The antibody fragment in this run covered a largely helical surface of a COX assembly mitochondrial protein from Zingiberales, where glutamates and a few basic side chains surround small nonpolar patches. Every structure and binding effect described here was predicted from computer-built interfaces, and none was measured.

Target sequence: MGIEEGGGGASVAIPSGCGSLHRALLECHRRAGDPRQRSVLCRHLNRSLAECVVAECCPEESEAVRSLCSSAGTALKRSQCQRAQLALSVCLSSHQLPDS

Starting antibody: VH: DVQLQESGPSLVKPSQTLSLTCSVTGDSITRGFWSWIRKFPGNRLEYMGYVYRDDITDYNPSLKSRISITRDTSKNQYYLDLNSVTTEDTATYYCANRLTSYWGQGTLVTVSA VL: DIVLTQSPATLSVTPGNSVSLSCRASQSDSIDVHWYQQKSHESPRLLIKYTSQSVSGIPSRFSGSGSGTDFTLSINSVETEDFGMYFCQQRQSGISTFGGGTKLEIK

A model of the two together, with the target as the first chain:
């Protein structure tokens, strides 16, 4: 059972480097009173976990997006950002779990 | 076992160019962000800039007119050139890989008449 | 540029006690912070990346949390080897910046 990743929707195992966030999310779900409260109260942890999983699977590509897409810029900066986003997408596709 | 090692002069006169080399072993500089960071007396750290694949660079605006970061992938080295230095550029200079946290030992550069 | 303000400047602690180090950003731009330790005569060592992500080889007593403008490095049950300088860094908004550091010392 995979946790929905931000924007991706693919099922990915939780990397060891994301263990603290995974445990925090589980604890948040435990503290929330009902499933509806969980989806609202724990949303930021779920997003943080998804971002962690992306960063662990594709660290170089993720850092490039974070660095090159962080602000408005010139046409060159926008082109660098677009290329970085494409590279990340390609990397994530190569890490999706194969169909049985 | 990635290692970074700074080399260059320890004393530079004002108005000259400070030139440092970072030699990298155990990883290729063709990938990743390769940075220069300096620590002033009093423990203040300043990020100076990086070079990335395809020689993409980004520099601290306070240094923009004076700084150049370049690389030579055949030697697996990258470089810092800081023009027109003053005594305020006295610091310990580190090279570092931005993503993986590997840092060189640091080299103290003193700018003095 | 985002200014990162670390507090306190110096924190004295008895080994075995737990501590929290603060890093506050001057603006809330959905940034992450990274935490480094620097002992005397050593280069900085990465402890926590992207606010709360663990780093291979770093003891589990180190953990990070925070969002918006307020970020925290927690050290549960401080050991004598933990004394030294701690810095936070952001590298998402403008040029990367570092906090001014917190010195962790034995009480």
């Amino acid at each position: 059972m995979g946790i929905e990743e931000g924007g991706g929707g693919a099922s990915v195992a939780i990397p060891s480097g994301c263990g603290s966030l995974h445990r925090a999310l589980l604890e948040c779900h435990r503290r929330a009173g009902d499933p509806r409260q969980r989806s609202v109260l724990c949303r930021h942890l779920n997003r943080s976990l998804a971002e962690c999983v992306v960063a662990e699977c594709c660290p170089e590509e993720s850092e490039a997006v974070r660095s090159l897409c962080s602000s408005a810029g010139t046409a060159l900066k926008r082109s660098q950002c677009q290329r970085a986003q494409l590279a990340l997408s390609v990397c994530l596709s190569s890490h999706q779990l194969p169909d049985s | 076992d990635v290692q970074l090692q700074e080399s260059g002069p320890s004393l530079v006169k004002p108005s000259q160019t400070l030139s440092l080399t970072c030699s990298v072993t155990g990883d290729s500089i063709t990938r990743g962000f390769w940075s220069w960071i300096r620590k002033f007396p009093g423990n203040r750290l300043e990020y100076m800039g990086y070079v990335y694949r395809d020689d993409i660079t980004d520099y601290n605006p306070s240094l923009k007119s004076r700084i150049s970061i370049t690389r030579d992938t055949s030697k697996n080295q990258y470089y810092l050139d800081l023009n027109s230095v003053t005594t305020e550029d006295t610091a310990t200079y580190y090279c570092a890989n931005r993503l993986t946290s590997y840092w060189g030992q640091g080299t103290l550069v003193t700018v003095s008449a | 540029d985002i200014v990162l303000t670390q507090s306190p400047a110096t924190l004295s602690v008895t080994p075995g006690n737990s501590v929290s180090l603060s890093c506050r950003a001057s603006q809330s731009d959905s940034i992450d912070v990274h935490w480094y330790q620097q002992k005397s005569h050593e280069s900085p060592r990465l402890l926590i990346k992207y606010t709360s992500q663990s780093v291979s080889g770093i003891p589990s007593r180190f953990s990070g949390s925070g969002s918006g403008t307020d970020f925290t490095l927690s050290i549960n049950s401080v050991e004598t080897e933990d004394f030294g300088m701690y810095f936070c860094q952001q590298r998402q908004s403008g040029i990367s910046t570092f906090g001014g550091g917190t010195k962790l010392e034995i009480k």

H: and L: mark the antibody's heavy and light chains, each numbered sequentially; unprefixed residues belong to the target.

The first step put tyrosine in place of H:Arg31, which lay against Glu60, and threonine in place of H:Ile56, which rested on Gln80. The prediction came out about level, so the starting design stayed. In a shifted pose, the tyrosine found no steady partner, while the threonine touched Leu76 and hydrogen-bonded to Gln80. Gains and losses may have cancelled.

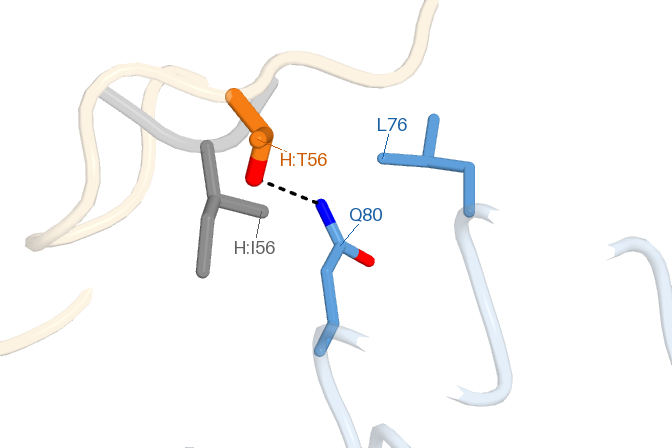
Threonine in place of H:Ile56 near Leu76 and Gln80, with the old side chain gray, the new one orange and target residues blue. These views use one predicted model apiece and draw its polar contacts as dashes; the text goes by what most predictions agree on, which may be fewer bonds.

Next came tyrosine in place of L:Asp32, which formed a salt bridge with Arg66 but sat close to Glu51, and serine in place of L:Gly94, which had no steady contact. This came out ahead in the prediction and became the best design so far. The tyrosine hydrogen-bonded to Glu51 and the serine grazed Ser67. Relieving the repulsion between two carboxylates probably helped, although L:Arg91 lost its salt bridge to Glu63.

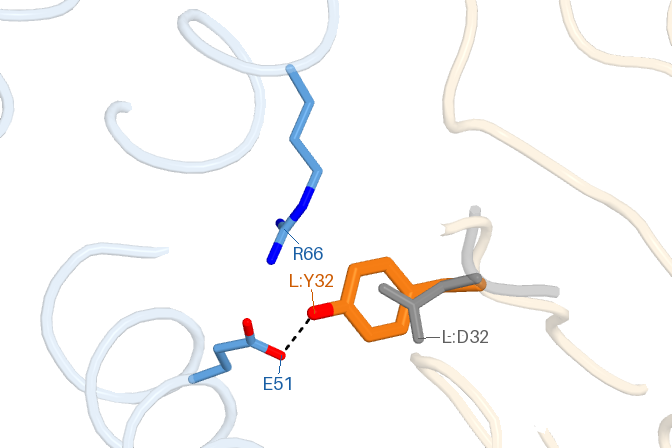
Tyrosine in place of L:Asp32, with Glu51 and Arg66.

Threonine was then tried in place of both H:Arg31, now salt-bridged to Glu60, and L:Tyr32, the partner of Glu51. The prediction hardly moved, and neither was kept. H:Thr31 only brushed Glu60 and L:Thr32 made no steady contact, suggesting that the earlier gain owed more to losing the aspartate than to the tyrosine's hydrogen bond.

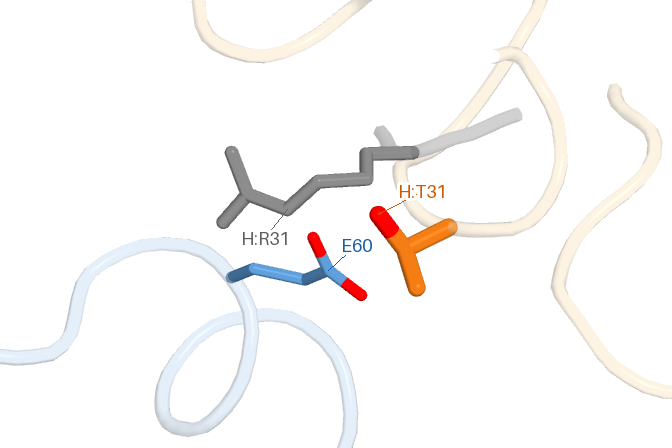
Threonine in place of H:Arg31, beside Glu60.

The following step put glutamate in place of H:Arg53, which skimmed Glu60, and proline in place of H:Leu99, which lay across Pro59, Glu60 and Glu63. The pair pulled ahead in the prediction, and both were carried forward. The glutamate had no steady partner, the proline kept the leucine's contacts, and L:Arg91 regained its bridge to Glu63. Proline may have stiffened the loop, but neither substitution was tested alone.

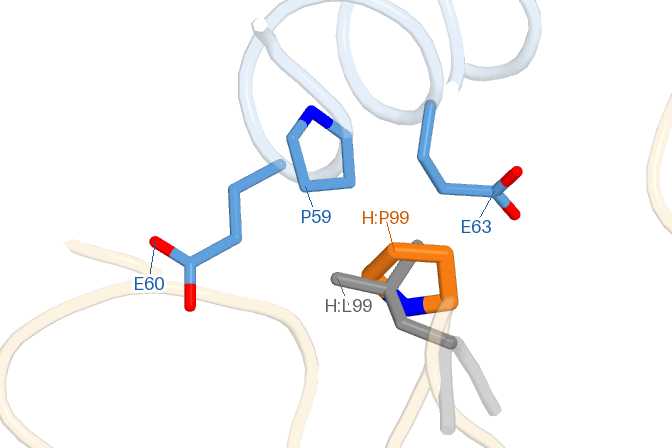
Proline in place of H:Leu99, with Pro59, Glu60 and Glu63.

Asparagine in place of H:Arg31, by now only grazing Glu60, was combined with histidine in place of L:Arg91, bridged to Glu63. The variant fell far behind in the prediction. The asparagine made no steady contact, and the histidine offered Glu63 a hydrogen bond. Since H:Arg31 had tolerated replacement, the likelier cost was trading a long, charged side chain for a shorter, mostly neutral one at L:91.

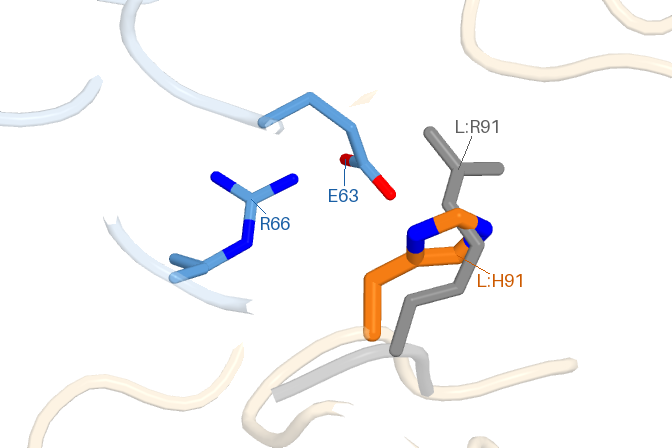
Histidine in place of L:Arg91, with Glu63 and Arg66.

Threonine in place of H:Arg31, at the edge of Glu60, returned alongside glycine in place of L:Tyr50, which hydrogen-bonded to Glu63 and leaned on Arg66. The prediction put this behind. The threonine had no steady contact, the glycine scarcely reached Ala55, and the pose shifted, separating H:Asp58 from Lys77. Removing the ring probably took away a support.

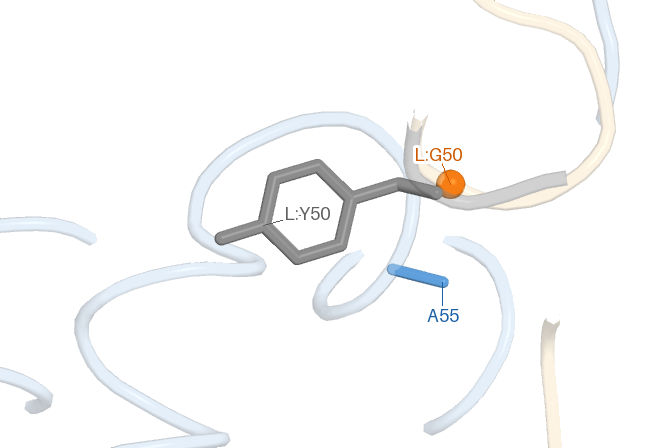
Glycine in place of L:Tyr50, near Ala55.

Another step placed serine in place of H:Tyr52, which covered Ala64 and Leu68, and leucine in place of L:Ser94, lightly touching Lys77. It came out far behind, with no reliable predicted pose from which to read contacts. Serine could hardly cover that nonpolar patch, though the leucine's bulk might also have interfered.

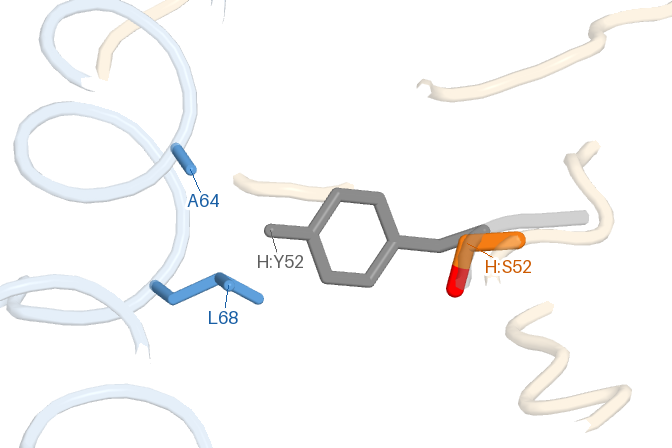
Serine in place of H:Tyr52, with Ala64 and Leu68.

Leucine in place of H:Gly32, which brushed Glu60, came with tyrosine in place of H:Asp58, the salt-bridge partner of Lys77. The prediction dropped far below the best design so far, and the complex could not be placed with confidence. Crowding at the former glycine or loss of the charge pair could each explain it.

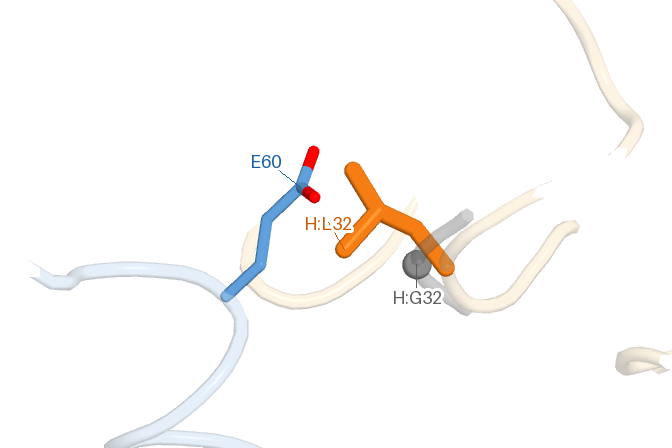
Leucine in place of H:Gly32, near Glu60.

Then came valine in place of H:Ile56, against Gln80, and arginine in place of L:Tyr50, which engaged Glu63 and Arg66. This design trailed in the prediction. Valine nestled against Leu76, Lys77 and Gln80, but the arginine settled on Ala55 without pairing with Glu63. The tyrosine's lost contacts seemed the likelier cause.

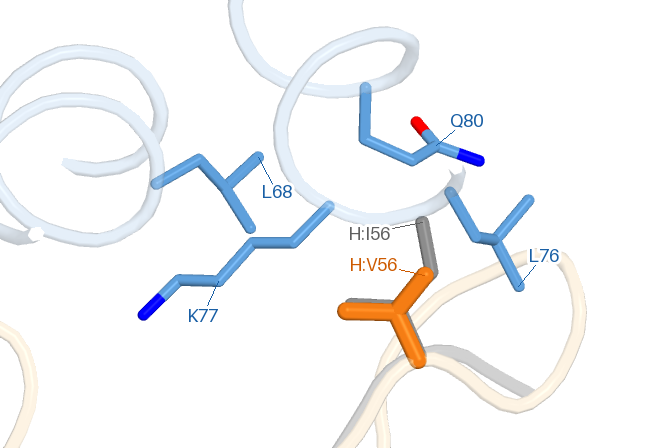
Valine in place of H:Ile56, with Leu68, Leu76, Lys77 and Gln80.

Glutamine in place of H:Asp54, salt-bridged to Arg83, was paired with glutamate in place of L:Tyr50, again the neighbor of Glu63 and Arg66. In the prediction they came out behind. The glutamine hydrogen-bonded to Gln80, while the glutamate touched Ala55 and bridged to Arg66. That new charge pair apparently could not make up for the lost ring and the lost bridge to Arg83.

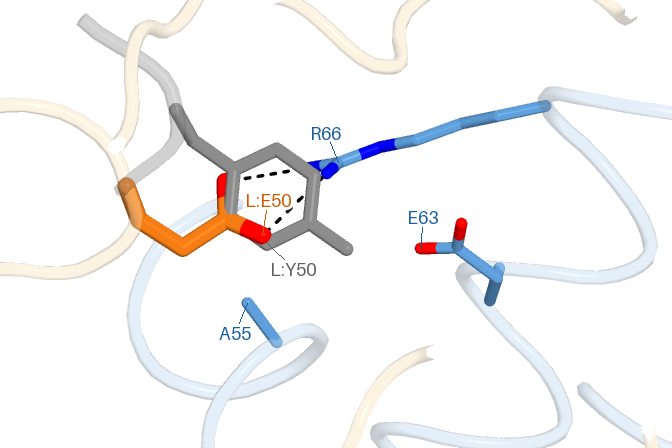
Glutamate in place of L:Tyr50, with Ala55, Glu63 and Arg66.

Glutamate in place of L:Tyr50 was also tried with tyrosine in place of L:Arg91, changing residues that both bonded to Glu63. The result lay far behind in the prediction, and no dependable pose emerged. Stripping these partners from Glu63 while adding an acid nearby was plausibly too much for this acidic surface.

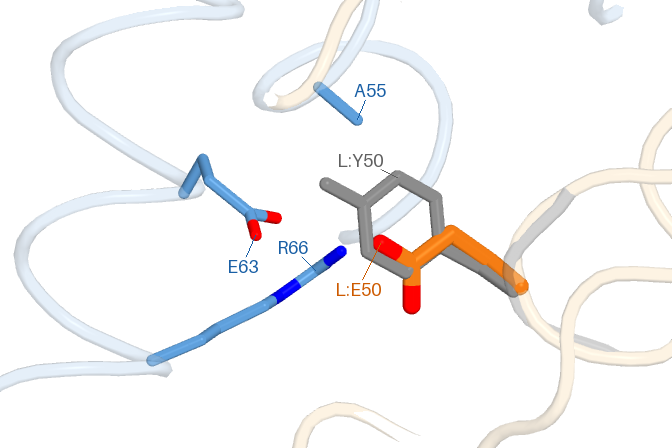
Glutamate in place of L:Tyr50, overlaid beside Ala55, Glu63 and Arg66.

The next step introduced valine in place of L:Asp29 and isoleucine in place of L:Ser93, neither of which had held a steady contact. The variant came out ahead in the prediction and became the best design so far. The new side chains also stayed clear of the target, but L:Ser30 now hydrogen-bonded to Glu51, L:Ile31 reached Ser48, and H:Asp54 bonded to Gln80, while L:Lys49 lost its bridge to Glu56. Any benefit was presumably indirect, perhaps through loop shape or reduced negative charge.

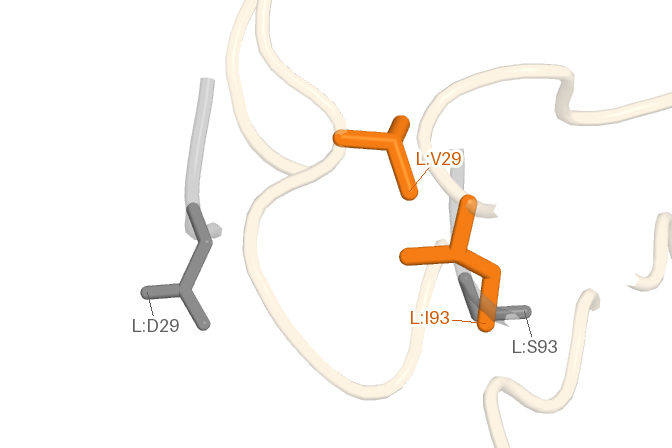
Isoleucine in place of L:Ser93 and valine in place of L:Asp29, with no target residue near enough to draw.

Isoleucine in place of H:Phe33, which spanned Glu63, Ala64 and Ser67, accompanied valine in place of H:Tyr52, resting on Leu68. The prediction left this far behind and gave no trustworthy pose. Both replacements were hydrophobic, so the broad aromatic shape of one or both originals probably mattered.

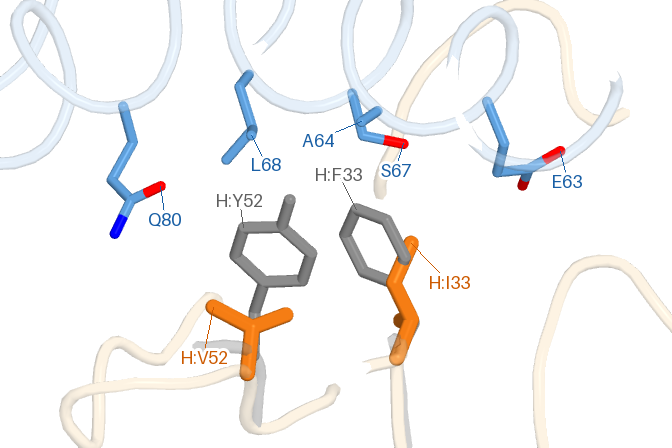
Isoleucine in place of H:Phe33 and valine in place of H:Tyr52, with Glu63, Ala64, Ser67, Leu68 and Gln80.

Tryptophan in place of H:Asp58, bridged to Lys77, was combined with threonine in place of L:Tyr32, now lying against Glu51 and Arg66. This came out far behind in the prediction, with the pose uncertain. Threonine had been tolerated there in an earlier design, so suspicion fell mainly on replacing the aspartate with a bulky, uncharged ring.

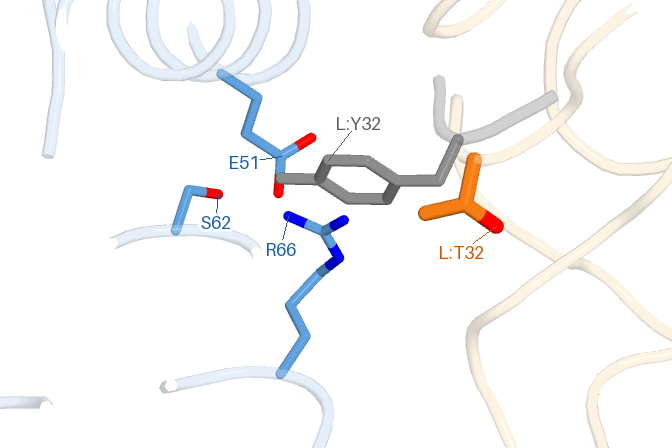
Threonine in place of L:Tyr32, with Glu51, Ser62 and Arg66.

Asparagine then went in place of L:Ile31, which sat on Ser48, Glu51 and Cys52, and isoleucine in place of L:Tyr50, now resting on Ala55. The predicted outcome was far behind. L:Ile50 still touched Ala55, but the asparagine only skimmed Cys52, and neighboring L:Tyr32 and L:Gln53 lost contacts. A polar side chain at L:31 seemed a poor substitute for isoleucine's packing.

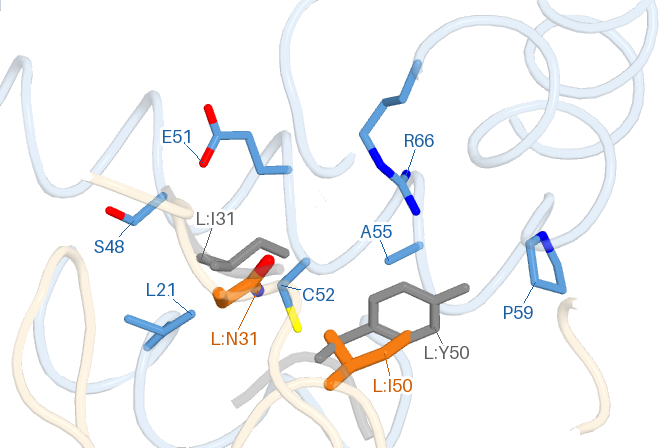
Asparagine in place of L:Ile31 and isoleucine in place of L:Tyr50, near Ser48, Glu51, Cys52 and Ala55.

Serine in place of L:Ile31 and histidine in place of L:Tyr50 altered the same contacts, from Ser48 to Ala55. The prediction placed this pair far behind. Histidine kept Ala55, but serine made no steady contact, and L:Gln53 let go of Gly17 and Cys52. Losing the isoleucine probably loosened this edge, though the tyrosine's share could not be separated.

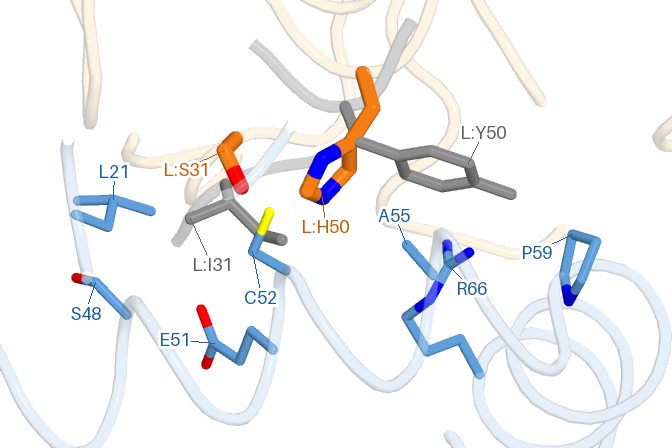
Histidine in place of L:Tyr50 and serine in place of L:Ile31, near Ser48, Glu51, Cys52 and Ala55.

The best design overall therefore carried H:Glu53, H:Pro99, L:Val29, L:Tyr32, L:Ile93 and L:Ser94. It came out far ahead of the start in the prediction, with moderate confidence in its modelled interface.

Final antibody: VH: DVQLQESGPSLVKPSQTLSLTCSVTGDSITRGFWSWIRKFPGNRLEYMGYVYEDDITDYNPSLKSRISITRDTSKNQYYLDLNSVTTEDTATYYCANRPTSYWGQGTLVTVSA VL: DIVLTQSPATLSVTPGNSVSLSCRASQSVSIYVHWYQQKSHESPRLLIKYTSQSVSGIPSRFSGSGSGTDFTLSINSVETEDFGMYFCQQRQISISTFGGGTKLEIK

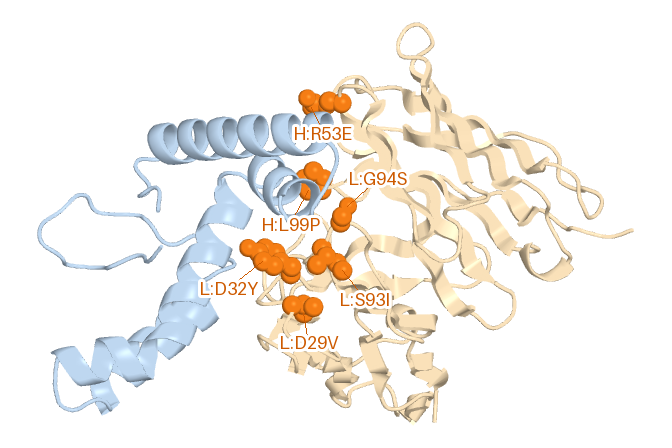
The final complex, with the target pale blue, the antibody pale orange and the substituted side chains as orange spheres.

For this target, the predictions favored arginines at H:98 and L:91 facing Glu63, and aspartates at H:54 and H:58 facing Arg83 and Lys77. They favored aromatic rings at H:33 and H:52 over the patch from Ala64 to Leu68, proline at H:99 against Pro59, isoleucine at L:31 beside Cys52, and tyrosine at L:50 over Ala55, where every variant with a replacement fell behind. H:31 and H:56 looked more forgiving. The things to avoid were an acid at L:32 beside Glu51, smaller side chains replacing the aromatics at H:33, H:52 and L:50, polar ones at L:31, and rings displacing H:Asp58 or L:Arg91. Because the substitutions came in pairs, each of these preferences remained an inference.